A lysine marked the helical side of this site on the DUF4767 domain-containing protein from Liquorilactobacillus, its positive charge set beside a largely nonpolar patch. The other side was formed by a strand and its flanking loops. The binder was a 124-residue nanobody (VHH), numbered here sequentially along the chain, as is the target. Every structure and outcome below was computed, and none was measured.

Target sequence: MSEDILFNPGQAIASSYDYHSAYVAAQIYHQKSNHELLLVKDKNDKKMYYVFDSASLENHSQLNQKFQLIKRI

Starting nanobody: QVQLVESGGGLVQAGGSLRLSCAASRRTFGILMVAWFRQAPGKEREFVAKILLGYGGSTYGDSVKGRFTISRDKGKNTVYLQMDSLKPEDTAVYYCAASNVYTVLNSDEFYAYWGQGTQVTVSS

Modelled complex:
């Protein structure tokens, strides 16, 4: 196996193995920041959900290549 | 359900040290972060430190960086807060909290499980 990629919390606002928990975390951050957020799932690691701030992403095309968009918040 | 119990608080002179412990009563399935918060009378609850259980990274509040160290003992389901060079302004009730979310944010709203708190009093 190639490497397991460890989560780096500095790039995502939040992540969780549980969809509902990730969604709630996204709602909390959105309410505080009023930023648009992307709740996504890794296409290759089906265990983890991630929340990204859409404004902090440099290349949304690469996001679509690696992640499946589940919800905009 | 995860139950958290803090211990190790007490009275200590300024410049002294204490180590707080946060023990989970069960295995921490699904728990990804443990943090310490503190609250002095009449103040809002303040973030102190957090540790990412899977990755092991740690983050500290500005007022404690360089003086406090968060760590864990995987075998005992226990997280520690080593507090060195204590100051009177560190006086507070210290709370352990746990979350099933990794987040870069330090807000207490991300933590679903809380201990009852342990008092730390630092005298001059």

At the start, nearly all contact came from CDR3. Binder N100 through V104 ran along the target strand, hydrogen bonding to target I13, S15 and S16. Binder V101, L105, E109 and F110 rested on the helical face formed by target S21, A25, I28 and Y29, and E109 also paired with the lysine, K32. From CDR1, binder L32 lay against target Y17. Each mutant was built on, and compared with, the best design so far, called the baseline.

## S99→T/N100→K

Evaluation of S99→T/N100→K suggested better binding, and both replacements entered the baseline. In CDR3, K100 kept the backbone hydrogen bond to target S16 but lost the asparagine's bond to target S21. Position 99 had no steady contact either way. The lysine may have complemented nearby target D18, although no salt bridge appeared and neither replacement was tested alone.

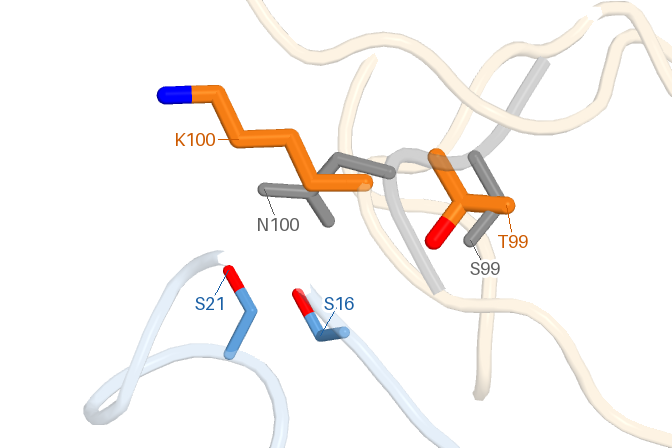
N100→K/S99→T near target S16 and S21, with old side chains gray, new ones orange and target residues blue, as in all close-ups. Here and below, any dashes link polar atoms that lie close in one sampled model; the description keeps to bonds found in a majority of the models.

## L32→N/T103→I

Bearing L32→N/T103→I, the binder was predicted to bind less strongly. N32 left target Y17 and only grazed target S15. I103 still touched target A14 but, lacking a hydroxyl, lost the hydrogen bond to the target I13 backbone. The pose shifted, moving binder V101 from target S21 to S16 and bringing binder V104 against target I13.

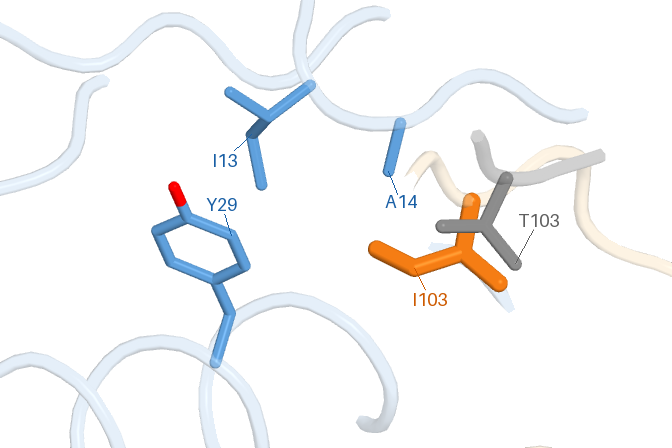
T103→I with target I13, A14 and Y29.

## L105→F/S107→D

With L105→F/S107→D, predicted binding improved, and both replacements were kept. The leucine had reached only target Y29, whereas the larger F105 ring also covered target I13, spanning helix and strand. S107 had merely brushed target K32, but D107 formed a salt bridge with it. Either gain could have helped.

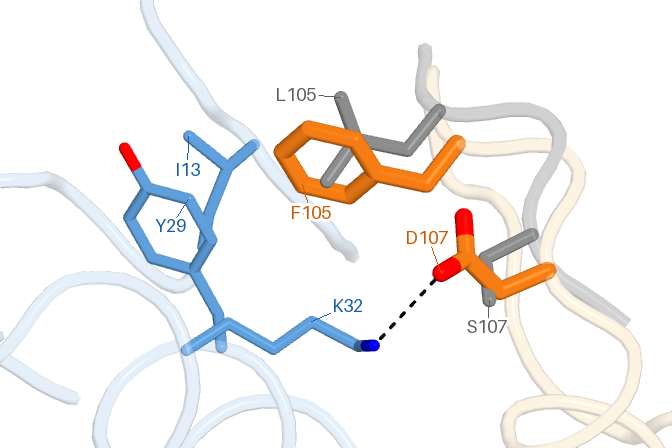
L105→F/S107→D with target I13, Y29 and K32.

## V101→A/E109→N

Our model estimated that V101→A/E109→N greatly diminished binding. The shorter A101 still met target S21 but no longer reached target A25. Neutral N109 gave up the glutamate's salt bridge to target K32 and its packing on target I28, hardly touching either. Both replacements thus thinned contact with the helix.

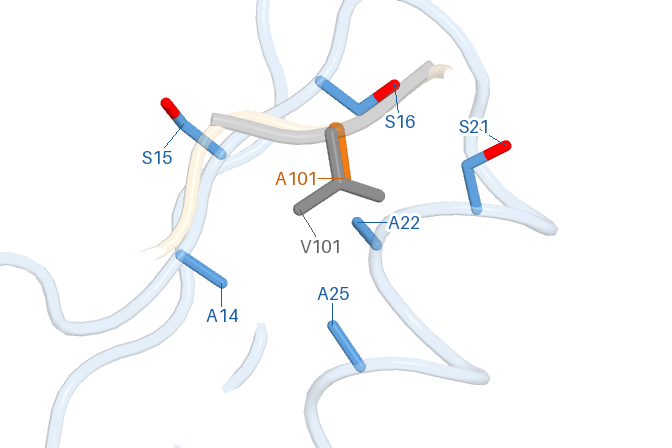
V101→A among target A14, S15, S16, S21, A22 and A25.

## L32→F/D107→F

Set against the baseline, L32→F/D107→F was a far weaker binder in the prediction. F32 added contact with target S16 and M48 to that with Y17. F107 lay against target K32 but could not pair with its charge, and binder V104 lost its backbone bond to target I13. The extra nonpolar contact apparently did not offset these losses.

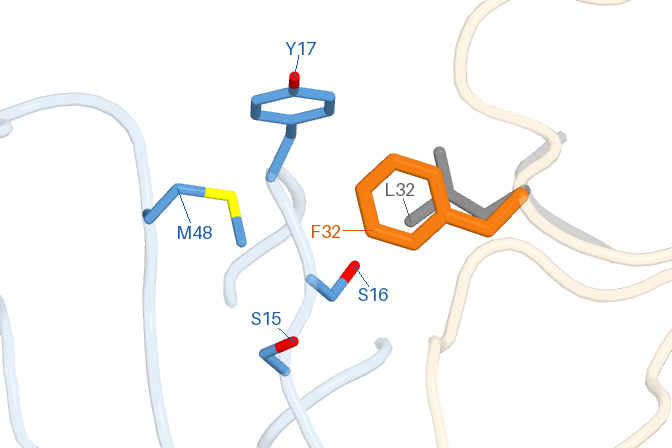
L32→F with target S15, S16, Y17 and M48.

## V104→Y/F105→I

Carrying V104→Y/F105→I, the modelled complex appeared about as stable as the baseline, which stayed in place. Y104 packed against target I13 instead of making the valine's backbone bond to it. I105 kept target Y29 but fell short of I13. The tyrosine may have supplied the cover that the phenylalanine had provided.

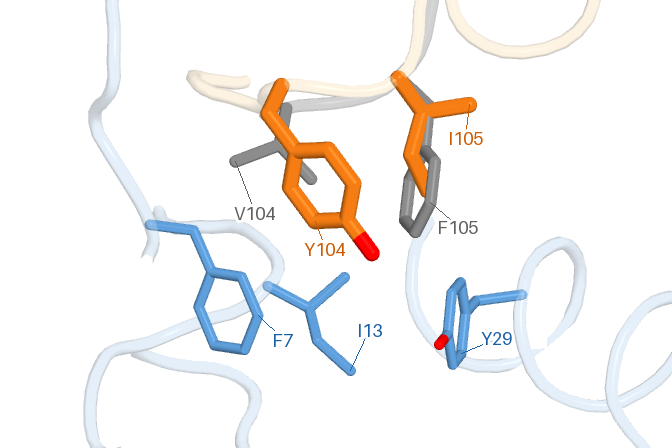
V104→Y/F105→I with target F7, I13 and Y29, the old binder laid onto the new pose.

## L32→F/V101→A

The calculation for L32→F/V101→A pointed to much poorer binding. F32 touched only target Y17, as leucine had. A101 again lost target A25, and binder E109 came away from target I28. Each replacement had now appeared in two much weaker mutants, so their costs could not be separated.

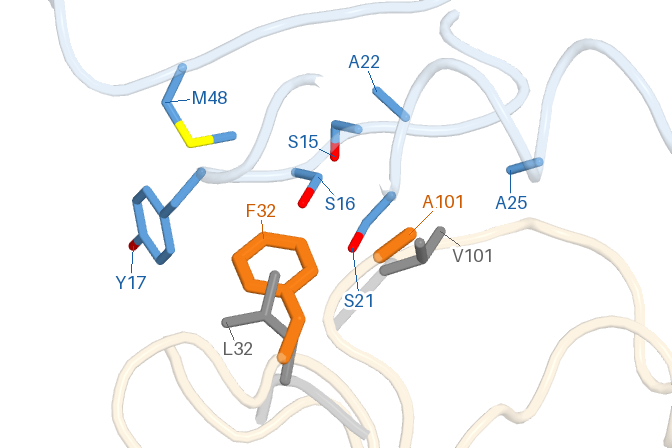
V101→A/L32→F with target S15, S16, Y17, S21, A22, A25 and M48.

## L32→I/T103→D/F110→L

With L32→I/T103→D/F110→L, the binder was expected to hold the target far less strongly. I32 stayed on target Y17. D103 touched target A14 but lost the bond to the target I13 backbone, while the smaller L110 kept target A25 and lost I28. In the shifted pose, binder K100 met target D18 and binder V101 left target A25.

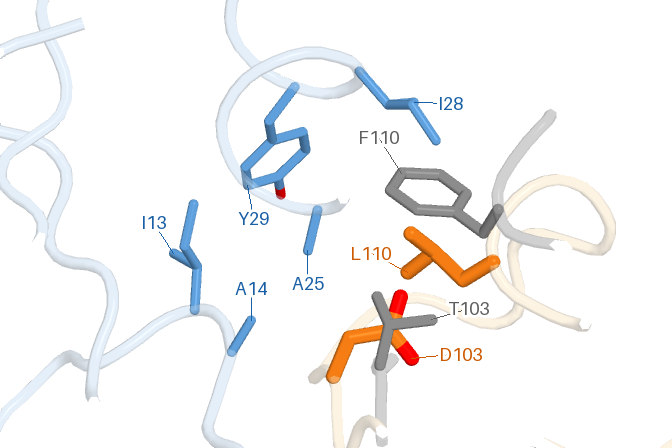
F110→L/T103→D with target I13, A14, A25, I28 and Y29.

## Y102→F/F105→I

For Y102→F/F105→I, computed binding deteriorated. F102 retained the main-chain bond to target S15. I105 again reached target Y29 but not I13, and binder V104 lost its backbone bond to I13. This time no tyrosine at 104 covered that target residue, which may explain the decline.

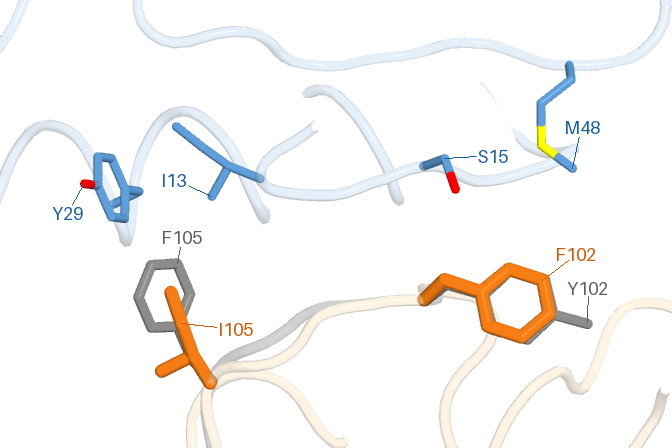
Y102→F/F105→I with target I13, S15, Y29 and M48.

## V101→T/Y102→F

The model indicated that V101→T/Y102→F weakened binding. Threonine is shaped like valine but polar, and T101 traded packing on target S21 and A25 for a hydrogen bond to the S21 backbone. F102 still bonded to target S15. The trade was plausibly unfavorable, though Y102→F may have contributed.

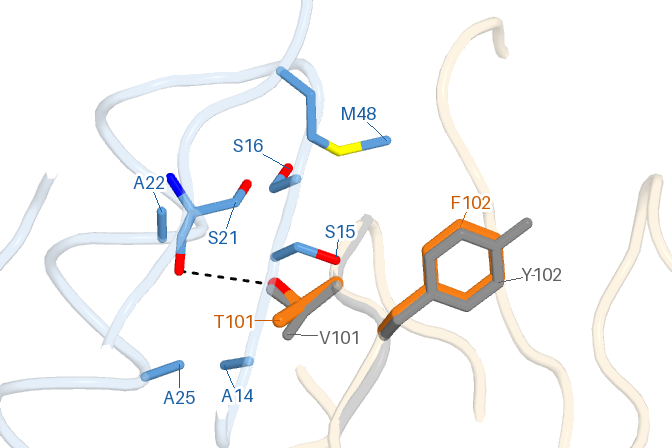
V101→T/Y102→F with target A14, S15, S16, S21, A22, A25 and M48.

## T103→D/F110→R

The T103→D/F110→R mutant was predicted to be a much weaker binder. It had no reliable pose, so its contacts were unknown. The replacements removed the hydroxyl that bonded to the target I13 backbone and the ring that covered target A25 and I28. Charges probably suited these spots poorly.

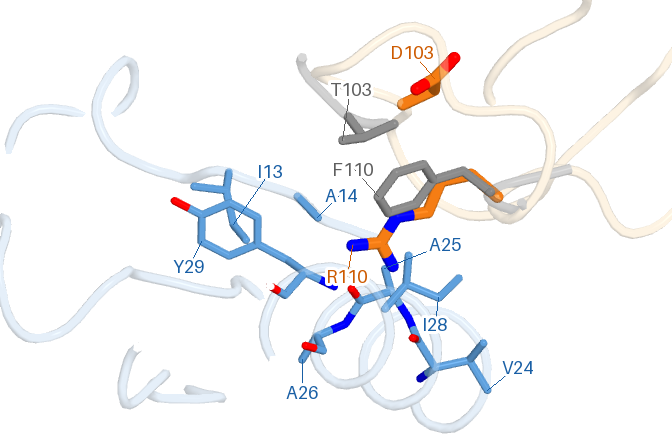
F110→R/T103→D laid onto the earlier pose, with target I13, A14, V24, A25, A26, I28 and Y29.

## V101→Q/Y102→S/V104→Y

With V101→Q/Y102→S/V104→Y, the computed complex looked far less stable. Q101 kept contact with target S21 and A25 and added a bond to the S21 backbone, while S102 preserved the bond to target S15. Y104 lost its backbone bond and only skimmed target A12 and I13. These contacts did not explain so large a drop, although fitting a long polar side chain into the valine's space may have been costly.

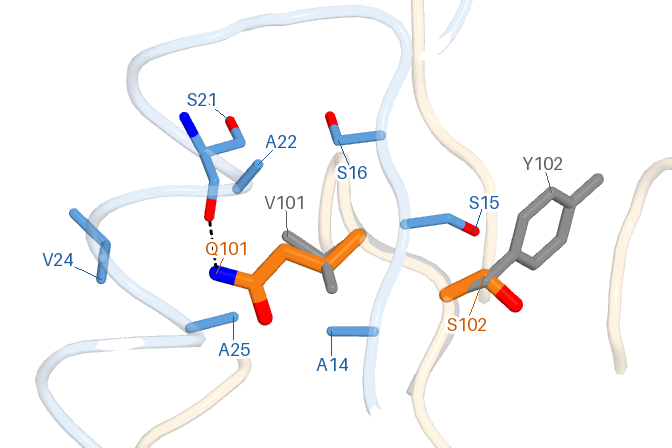
V101→Q/Y102→S with target A14, S15, S16, S21, A22, V24 and A25.

## L32→T/K100→R/E109→Y

Modelling L32→T/K100→R/E109→Y suggested far poorer binding, and the binder could not be placed with confidence. Previously, L32 had rested on target Y17, K100 had bonded to target S16, and E109 had engaged target I28 and K32. Arginine preserved the charge at 100, but tyrosine removed one of the acids facing K32. No single cause could be assigned.

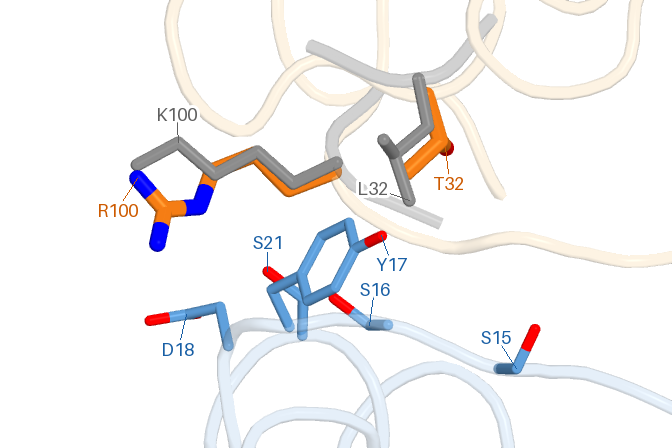
K100→R/L32→T laid onto the earlier pose, with target S15, S16, Y17, D18 and S21.

## L32→Y/K100→E

Bearing L32→Y/K100→E, the binder had much lower predicted affinity. Y32 touched target S16 as well as Y17, and the pose shifted, bringing binder V101 against S16 too. E100 kept the backbone bond to S16 but put a negative charge near target D18. Repulsion was a likely contributor, though the bulkier tyrosine could also have mattered.

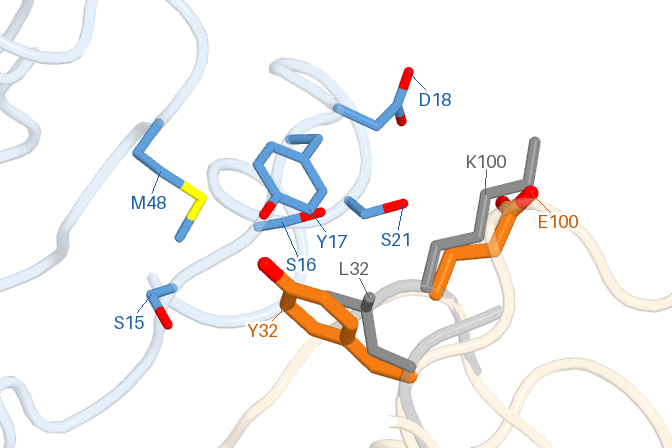
L32→Y/K100→E with target S15, S16, Y17, D18, S21 and M48.

## F29→E/Y102→Q/V104→P

Under F29→E/Y102→Q/V104→P, predicted binding improved, and all three replacements joined the baseline. Binder position 29, in CDR1, had no steady contact before or after. Q102 kept the main-chain bond to target S15. P104, which has no amide hydrogen, lost the backbone bond to target I13 and made only glancing contact with it and A12. The contacts did not account for the gain, but proline may have stiffened the loop in a useful shape.

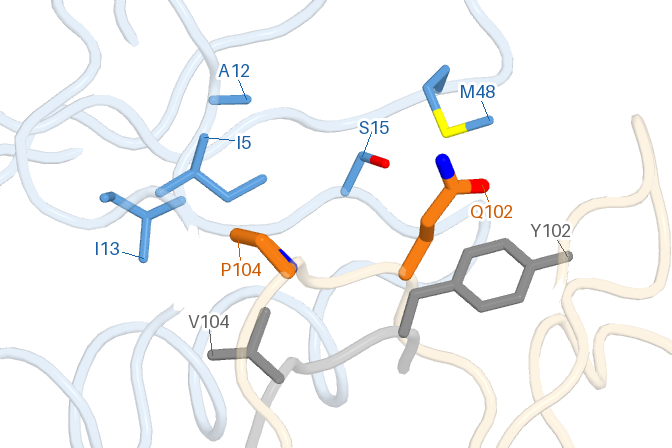
Y102→Q/V104→P with target I5, A12, I13, S15 and M48.

## D108→A/Y111→F

Our model estimated that D108→A/Y111→F left binding about the same, and neither replacement was kept. Neither CDR3 position touched the target steadily before or after, which probably made the lost charge and hydroxyl unimportant.

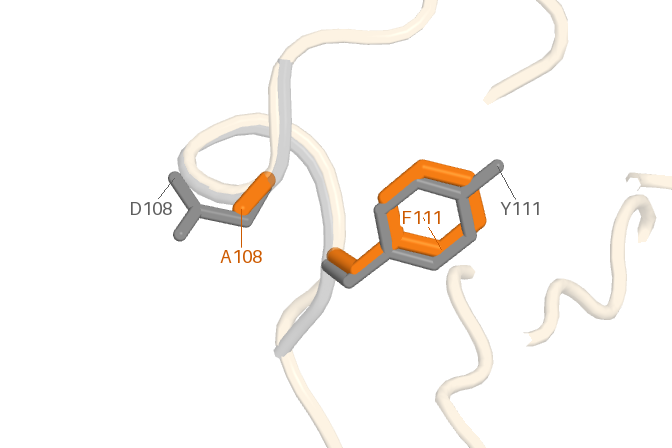
D108→A/Y111→F, with no target residue close enough to be drawn.

## G57→S/D108→A/A112→P

The G57→S/D108→A/A112→P mutant was a roughly equivalent binder in the prediction and was not carried forward. Position 57 in CDR2 and positions 108 and 112 in CDR3 all stayed without steady target contact, consistent with their tolerating change.

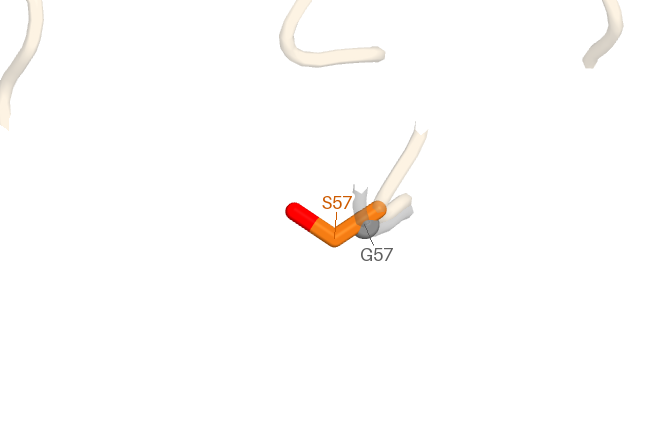
G57→S, with no target residue close enough to be drawn.

## F105→N/D107→L

Carrying F105→N/D107→L, the modelled complex appeared less stable than the baseline. The small, polar N105 lost target I13 and scarcely reached Y29. L107 lay against target K32 without the aspartate's salt bridge. Both contacts gained with L105→F/S107→D were gone, again together.

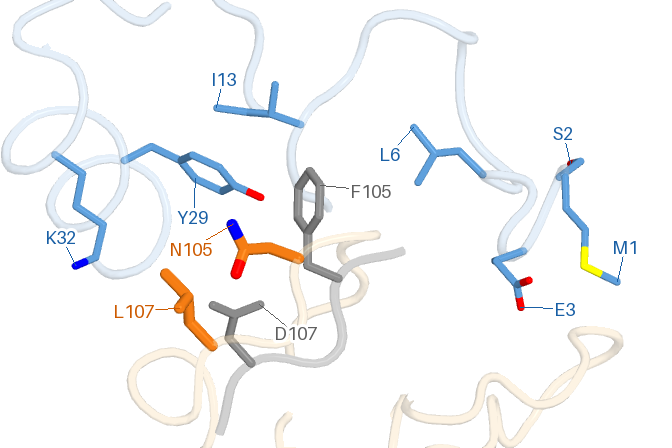
F105→N/D107→L with target M1, S2, E3, L6, I13, Y29 and K32.

## S58→T/Y111→F

Evaluation of S58→T/Y111→F suggested essentially unchanged binding, and the baseline stood. Both replacements, in CDR2 and CDR3 respectively, were conservative, and neither position had steady target contact in either form.

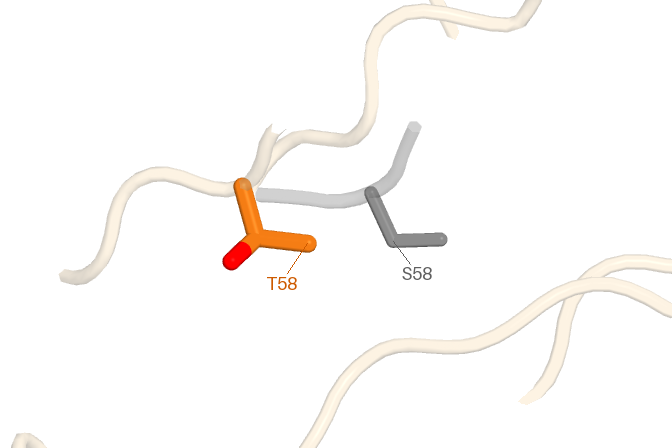
S58→T, with no target residue close enough to be drawn.

## The resulting design

The best design carried F29→E/S99→T/N100→K/Y102→Q/V104→P/L105→F/S107→D. It was predicted to bind far better than the starting nanobody, with moderate confidence in its interface.

Final nanobody: QVQLVESGGGLVQAGGSLRLSCAASRRTEGILMVAWFRQAPGKEREFVAKILLGYGGSTYGDSVKGRFTISRDKGKNTVYLQMDSLKPEDTAVYYCAATKVQTPFNDDEFYAYWGQGTQVTVSS

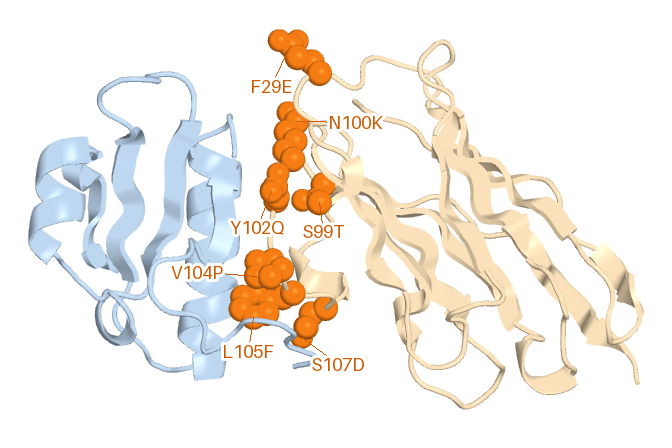
The whole final complex, with the target pale blue, the binder pale orange and side chains that differ from the start as orange spheres.

## What the target wants

Because replacements always came in groups, the preferences at single positions were inferred. Along the target strand, the predictions favored main-chain hydrogen bonds from binder 100 and 102 to target S16 and S15, plus a threonine at 103 bonding to the target I13 backbone. Lysine suited position 100, near target D18. Position 102 did not need a ring, and the backbone bond at 104 was dispensable.

Against the helix, they favored valine at binder 101 on target S21 and A25, phenylalanine at 110 on target A25 and I28, and phenylalanine at 105 spanning target I13 and Y29. Target K32 was best met by two acids, binder D107 and E109. In CDR1, leucine at binder 32 suited target Y17, and every mutant that replaced it fared worse.

The predictions argued against an acid at binder 100, smaller or polar side chains at 101 and 110, losing the hydroxyl at 103, leaving target I13 uncovered, and removing either acid beside target K32. Binder positions 57, 58, 108, 111 and 112 tolerated the replacements tried but offered no predicted gain.